Side-chain swaps in a nanobody against a YCII-related protein

A lone histidine sat in the site, on a helical stretch that mixed hydrophobic and acidic side chains, beside a strand rich in small residues. The target was a bacterial YCII-related domain-containing protein, and the binder was a nanobody. Every structure and binding change here came from a model's prediction of each variant's interface, with nothing measured.

Target sequence: MRFMIQVRATATSERGDPPGPEYAELFEQMGAFHEEMARAGVLLDGAGLRPSRDGWRQRYHADGRMERIDGPFAEAKELIAGYTLIQVRSVEEAQAWASRFPKPFVGIDCEIEVRRLYEEADFGPGGDMEIQRA

Starting nanobody: EVQLVESGGGLVQAGGSLRLSCVASGITLSRFNLAWYRQPPGNERDWVATIFFGQPFYADSVKGRFTVSRDNAKNTLYLQMNSLEPEDTATYYCWDYGNKIWGQGTLVTVSS

Computed backbone of the complex, before any changes:
Amino acid sequence: MRFMIQVRATATSERGDPPGPEYAELFEQMGAFHEEMARAGVLLDGAGLRPSRDGWRQRYHADGRMERIDGPFAEAKELIAGYTLIQVRSVEEAQAWASRFPKPFVGIDCEIEVRRLYEEADFGPGGDMEIQRA
Amino acid sequence: EVQLVESGGGLVQAGGSLRLSCVASGITLSRFNLAWYRQPPGNERDWVATIFFGQPFYADSVKGRFTVSRDNAKNTLYLQMNSLEPEDTATYYCWDYGNKIWGQGTLVTVSS
Repeated sequence: MRFMIQVRATATSERGDPPGPEYAELFEQMGAFHEEMARAGVLLDGAGLRPSRDGWRQRYHADGRMERIDGPFAEAKELIAGYTLIQVRSVEEAQAWASRFPKPFVGIDCEIEVRRLYEEADFGPGGDMEIQRA
Repeated sequence: EVQLVESGGGLVQAGGSLRLSCVASGITLSRFNLAWYRQPPGNERDWVATIFFGQPFYADSVKGRFTVSRDNAKNTLYLQMNSLEPEDTATYYCWDYGNKIWGQGTLVTVSS
């Protein structure tokens, strides 16, 4: 089963300021943690995201209208600054890895959110998301 | 043998450019956290640039002039140094946070 660890955006990440020398320890801790996951065979991917000013939303209306809304977006708590994708054998294993995720910002309140991915079996016979035909 | 070997250093005039390479042998470079450091003559080793999950970060003194990159197929970390200044004179080292190994260093001398 796969999980995505999402680093919640903050005012710091949305400003996009270059990190200062106080981030050296964070880089070391985060790198070492992700390398440990890679050596254990659980790490699939990970990246940082640019501030929302470099992004956009495609909005779809129920009536079929579409629009593009360029960033920035004011609600940083609804944005992510980065993600880590893992593959593990159980929810308990995912929780164990996530509990060790280093604090991703220096000197501010911050948050990670961990979400489970759908798998093909979820859509197949007997899966939770099997498409109903009648 | 497990090692990191830097190359591309040398003597260059102020305003010039150099590209440094760091080739790993006997190991694969960490996928997530690689850095360049430099040690000016008679000084401590200073952080220069990092690639962290593909995202580059730079010390203020080199920002806009240096570019860190990697080529996974060649197991190589690069540092492109442009608009070199005499203050950039140092021995440059690559550091692999994941494997906890330093390179041997390559000397860069920038003359006025």

Residues were numbered sequentially along each chain, without an antibody numbering scheme. The starting nanobody, which could not be placed reliably on the target, served as the first running best.

1. F32->M + F53->H ranked lower than the start. The swaps replaced phenylalanines in CDR1 and CDR2 with a flexible chain and a more polar ring. Neither design had a dependable pose, so contacts could not explain the drop.

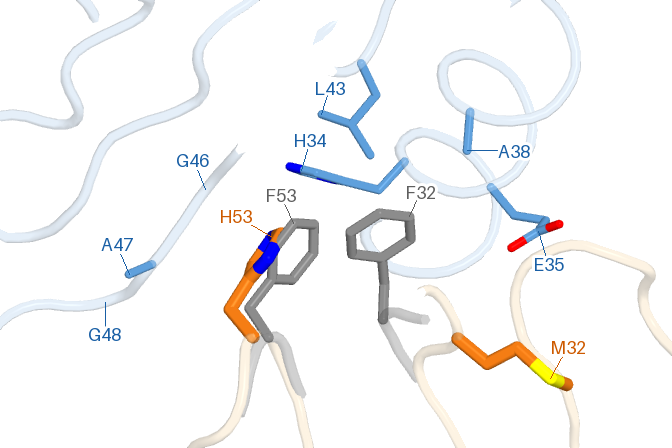
F32->M + F53->H near target H34, L43 and G46 to G48, with old side chains gray, new ones orange and target residues blue. Only one of the repeated predictions is pictured each time, with dashes for its possible hydrogen bonds; some don't hold up in repeat predictions, and the text doesn't count them.

2. With F32->I alone, predicted affinity decreased. This CDR1 position stayed hydrophobic but traded its ring for a branched chain. Placement remained uncertain, leaving no structural explanation.

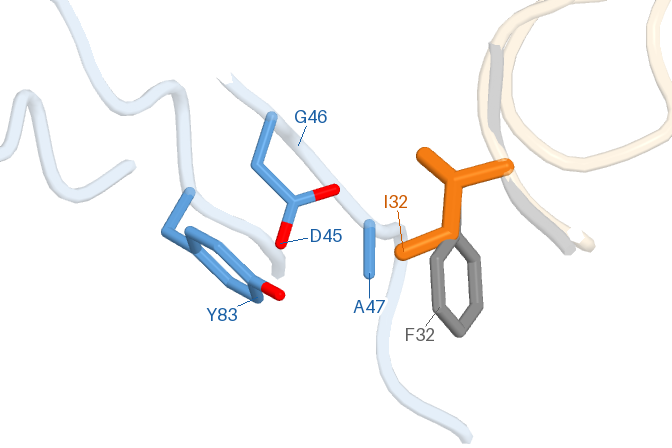
F32->I near target D45, G46, A47 and Y83, with the old binder laid onto the new pose.

3. R31->M left the ranking about the same. Removing a positive charge from CDR1 did not settle the binding mode, and the start remained the running best.

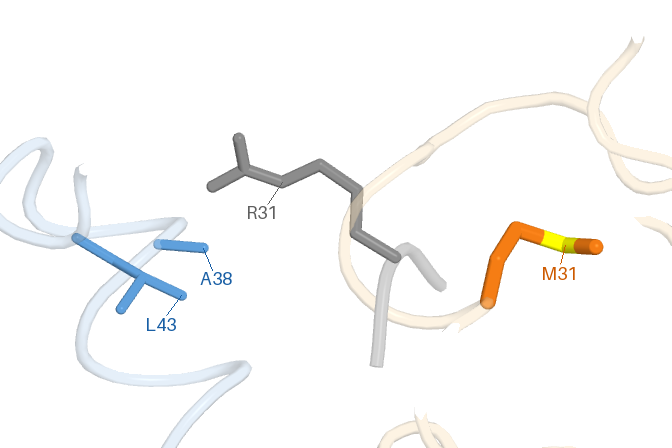
R31->M beside target A38 and L43.

4. N99->K increased predicted affinity greatly and became the running best. The nanobody now took a confident pose, with K99 in CDR3 lying against the target's helical E35 and forming a salt bridge to it. A longer, positively charged side chain probably helped anchor the loop at this acidic spot.

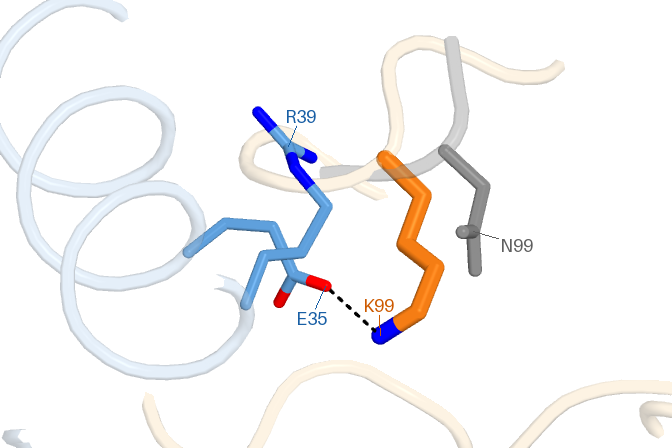
N99->K beside target E35 and R39.

5. F52->L + Y97->V ranked far lower. In the running best, F52 in CDR2 rested on target F27 and M30, and Y97 in CDR3 on target F27 and E28. With smaller aliphatic residues, the pose became uncertain again. Aromatic cover around target F27 seemed valuable, although the loss could not be assigned to either swap.

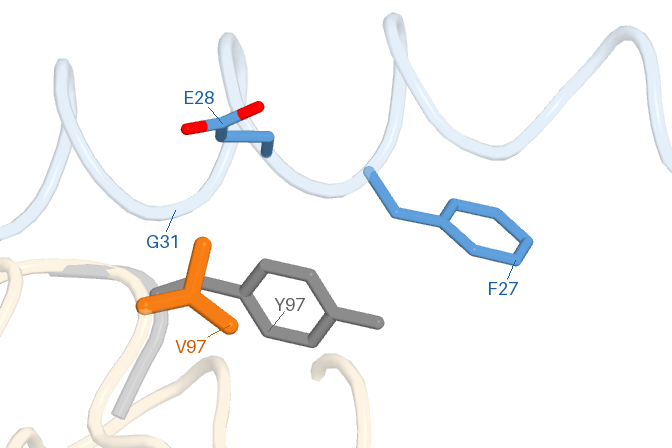
Y97->V beside target F27, E28 and G31.

6. S30->I + Y97->K was expected to reduce affinity sharply. Isoleucine could not reproduce the side-chain hydrogen bond from S30 in CDR1 to target E35, and lysine offered no ring to lay against target F27. Any attraction to target E28 apparently failed to compensate, and the candidate had no reliable placement.

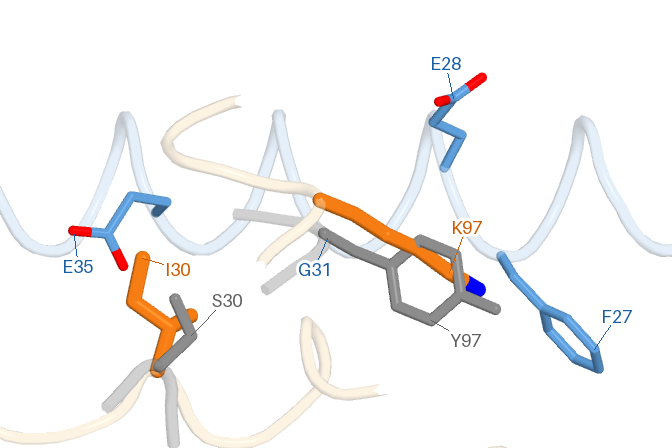
S30->I + Y97->K near target F27, E28, G31 and E35, with the variant laid onto the earlier design's pose.

7. N33->A ranked higher and was carried forward. The CDR1 asparagine had pressed on target G31, whereas alanine only grazed target F27 and G31. Because glycine leaves the helix backbone exposed, a small residue opposite it may have eased crowding or avoided burying a polar amide.

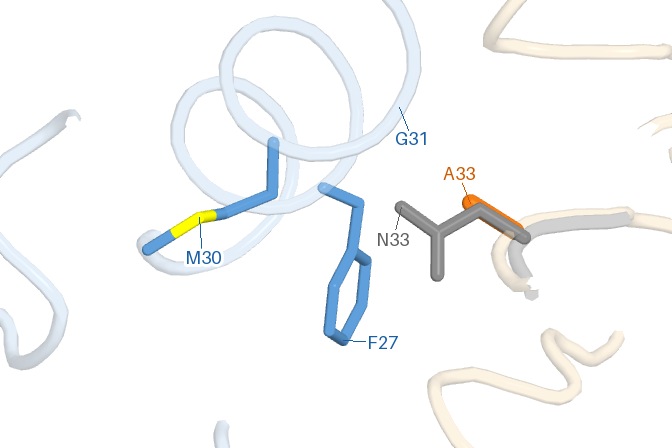
N33->A facing target F27, M30 and G31.

8. S30->N + F32->I was expected to enhance affinity, and both swaps joined the running best. N30 kept the hydrogen bond to target E35, settled against target G31 and hydrogen-bonded to its backbone. I32 held target H34 and G46 but gave up target L43, which binder R31 now touched. Elsewhere, binder F57 reached target P18, binder F52 left target L26, and binder D96 came close to the like-charged target E35. The added backbone bond was a plausible source of the gain, but neither swap was isolated in this background. F32->I alone had ranked lower in the starting design.

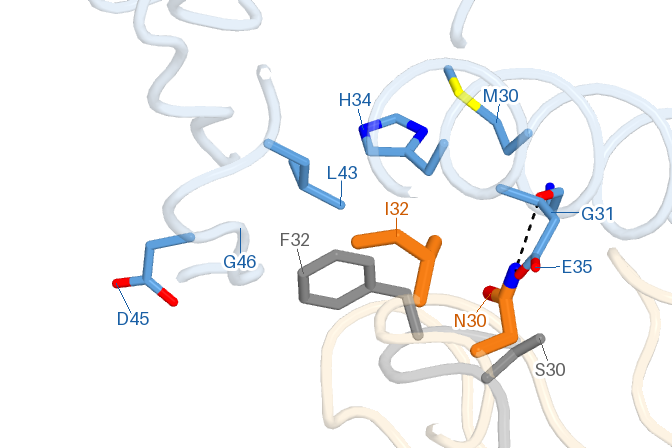
S30->N + F32->I among target G31, H34, E35, L43 and G46.

9. After I32->N + K99->Y, predicted affinity decreased steeply. N32 merely brushed target H34, L43 and G46. Y99 lay on target E35 and R39, with a hydrogen bond to the glutamate replacing the salt bridge. Binder N30 also lost its packing on target G31 and its bond to E35, and binder R31 slipped off target L43. Weaker hydrophobic contact and the missing charge pair could both have contributed.

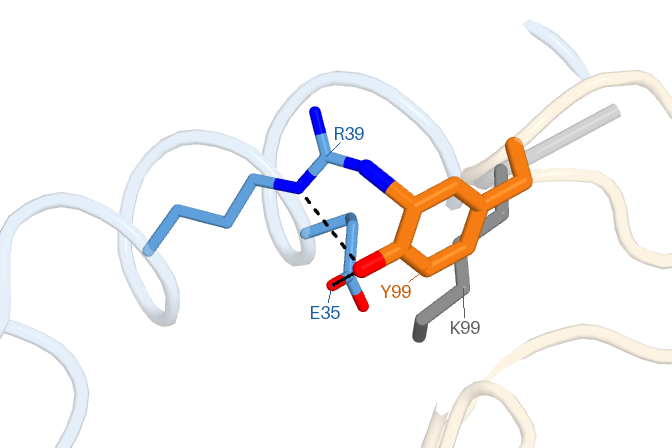
K99->Y beside target E35 and R39.

10. I32->Y ranked lower than the running best. Tyrosine kept the contacts with target H34 and G46, added target L43 and hydrogen-bonded to the G46 backbone, while binder F52 regained target L26. These contacts did not explain the result, since the interface looked fuller than before.

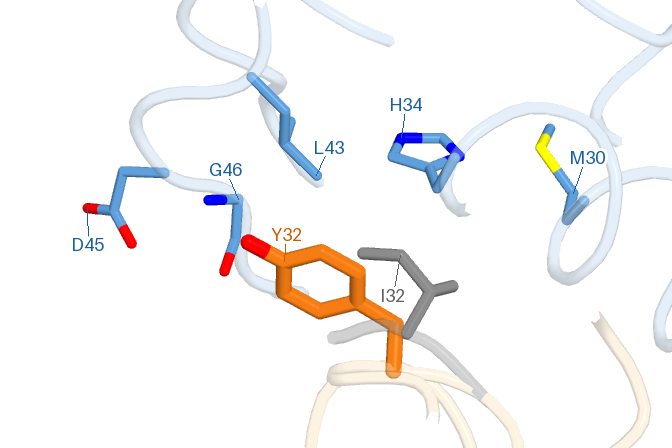
I32->Y among target M30, H34, L43, D45 and G46.

11. F53->E brought a large decrease in predicted affinity. The CDR2 phenylalanine had spanned the target's helix, at M30 and H34, and its strand, at G46 and A47. Glutamate kept the main-chain hydrogen bond with target G48 but touched only target A47 and G48, and binder F57 lost target P18. A charged side chain seemed a poor substitute for a ring bridging this largely nonpolar surface.

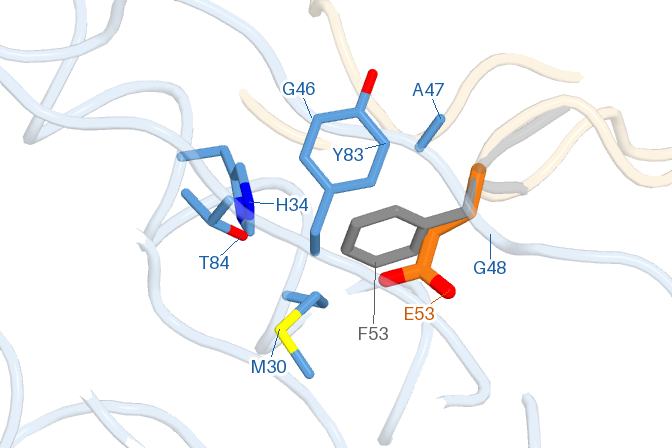
F53->E among target M30, H34, G46 to G48 and Y83.

12. The candidate with G98->Y ranked much lower. The CDR3 glycine had skimmed target G31, A32 and E35. Tyrosine made firmer contact with the latter two, but CDR1 lost ground: the N30 bond to target E35, the R31 salt bridge to target D45 and the I32 contact with target G46 all disappeared. Bulk against the helix probably shifted the nanobody out of its fit.

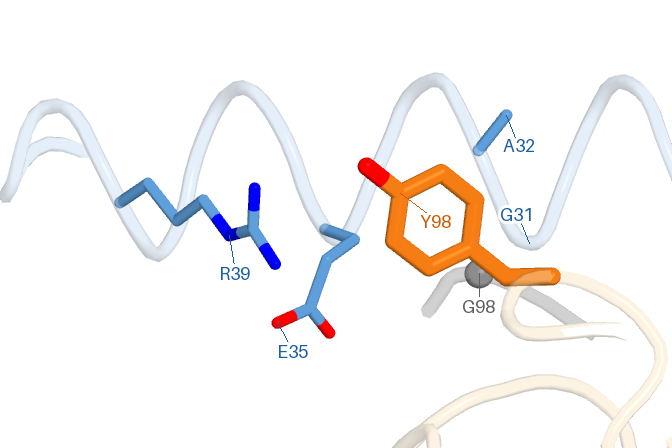
G98->Y facing target G31, A32, E35 and R39.

13. R31->I + G98->F was expected to reduce affinity greatly. R31 had leaned on target L43 and paired with target D45, a charge interaction isoleucine could not make, while phenylalanine again put a ring in glycine's place. No trustworthy pose emerged, and either swap could have been responsible.

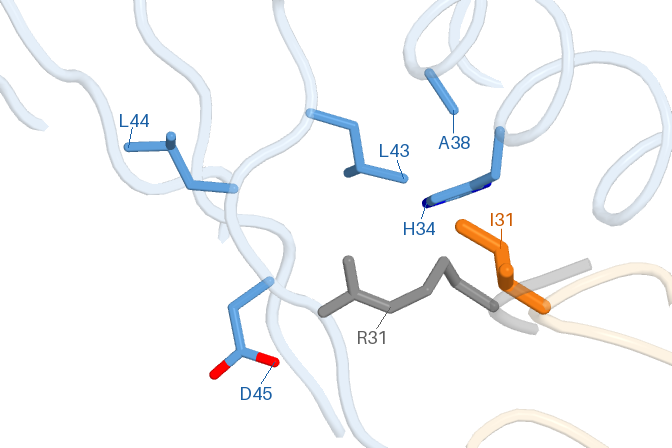
R31->I near target H34, A38 and L43 to D45.

14. Y97->I + K99->N decreased predicted affinity. I97 still touched target E28 but no longer target F27. N99 lay against target E35 and hydrogen-bonded to it and to target R39, without a salt bridge. Binder I32 and F57 lost target G46 and P18, respectively, although binder F52 regained target L26 and binder D96 moved clear of target E35. The lost ring contact and charge pair may have outweighed those gains. A pose survived, so lysine was not essential for placement in this background.

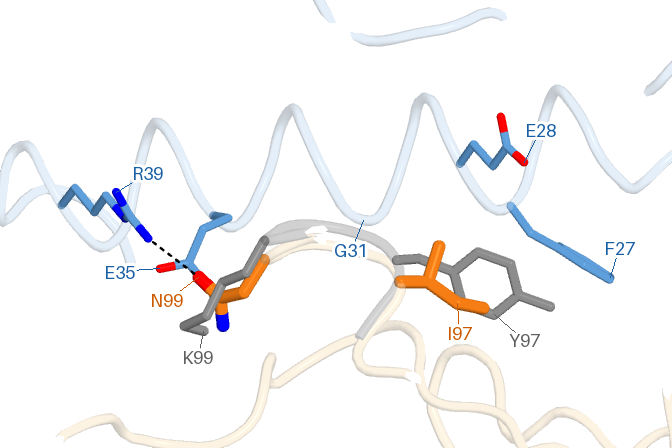
Y97->I + K99->N along target F27, E28, G31, E35 and R39.

15. F53->M ranked lower. Like glutamate, methionine kept the main-chain bond with target G48 and touched target A47 and G48, while losing target M30, H34 and G46. Binder I32 picked up target M30, and binder R31 left target L43. The milder penalty suggested that a nonpolar chain suited this position better than a negative charge, yet could not match the phenyl ring.

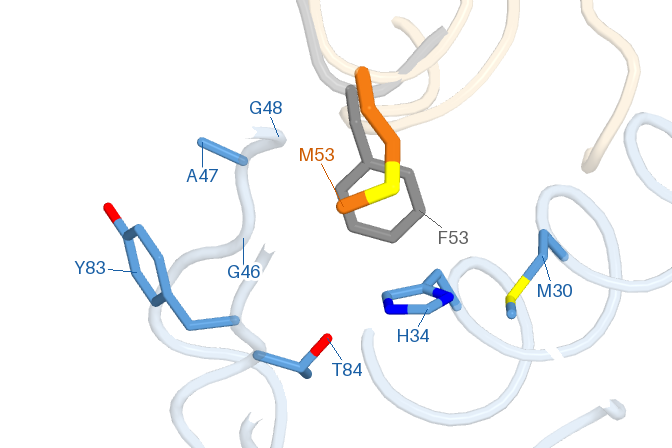
F53->M among target M30, H34, G46 to G48 and Y83.

The overall best was candidate 8, carrying S30->N + F32->I + N33->A + N99->K. It ranked far higher than the start and had a confidently predicted interface.

Final nanobody: EVQLVESGGGLVQAGGSLRLSCVASGITLNRIALAWYRQPPGNERDWVATIFFGQPFYADSVKGRFTVSRDNAKNTLYLQMNSLEPEDTATYYCWDYGKKIWGQGTLVTVSS

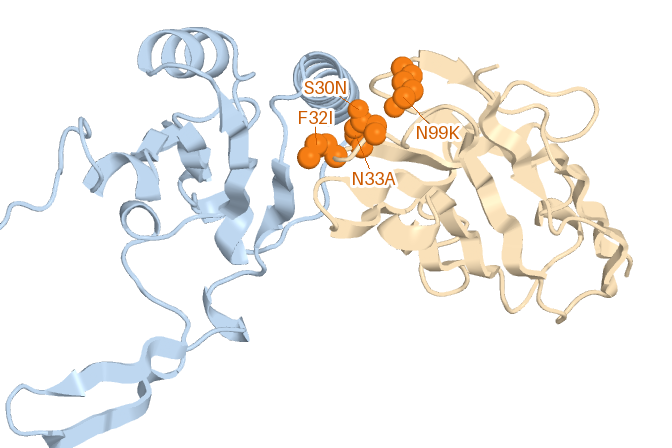
The whole final complex, with the target pale blue, the binder pale orange and side chains that differ from the start as orange spheres.

The predictions favored an aromatic core with polar anchors around it. Binder F53 bridged the target's helix and strand while its backbone bonded to target G48. Binder F52, F57 and Y97, together with T50, gathered around target F27, although positions 50 and 57 were never varied. Positive side chains met the target's acids, with binder K99 at E35, the clearest single gain, and binder R31 at D45. Binder N30 supplied hydrogen bonds to the helix, and a moderately sized hydrophobic residue at binder position 32 covered target H34 and G46.

Opposite target G31, the predictions preferred very small binder residues, alanine at 33 and glycine at 98. They disfavored a ring at binder position 98, tyrosine at 32 and every tested replacement of F53. On the weaker evidence of paired swaps, they also disfavored removing the binder's rings at 52 and 97.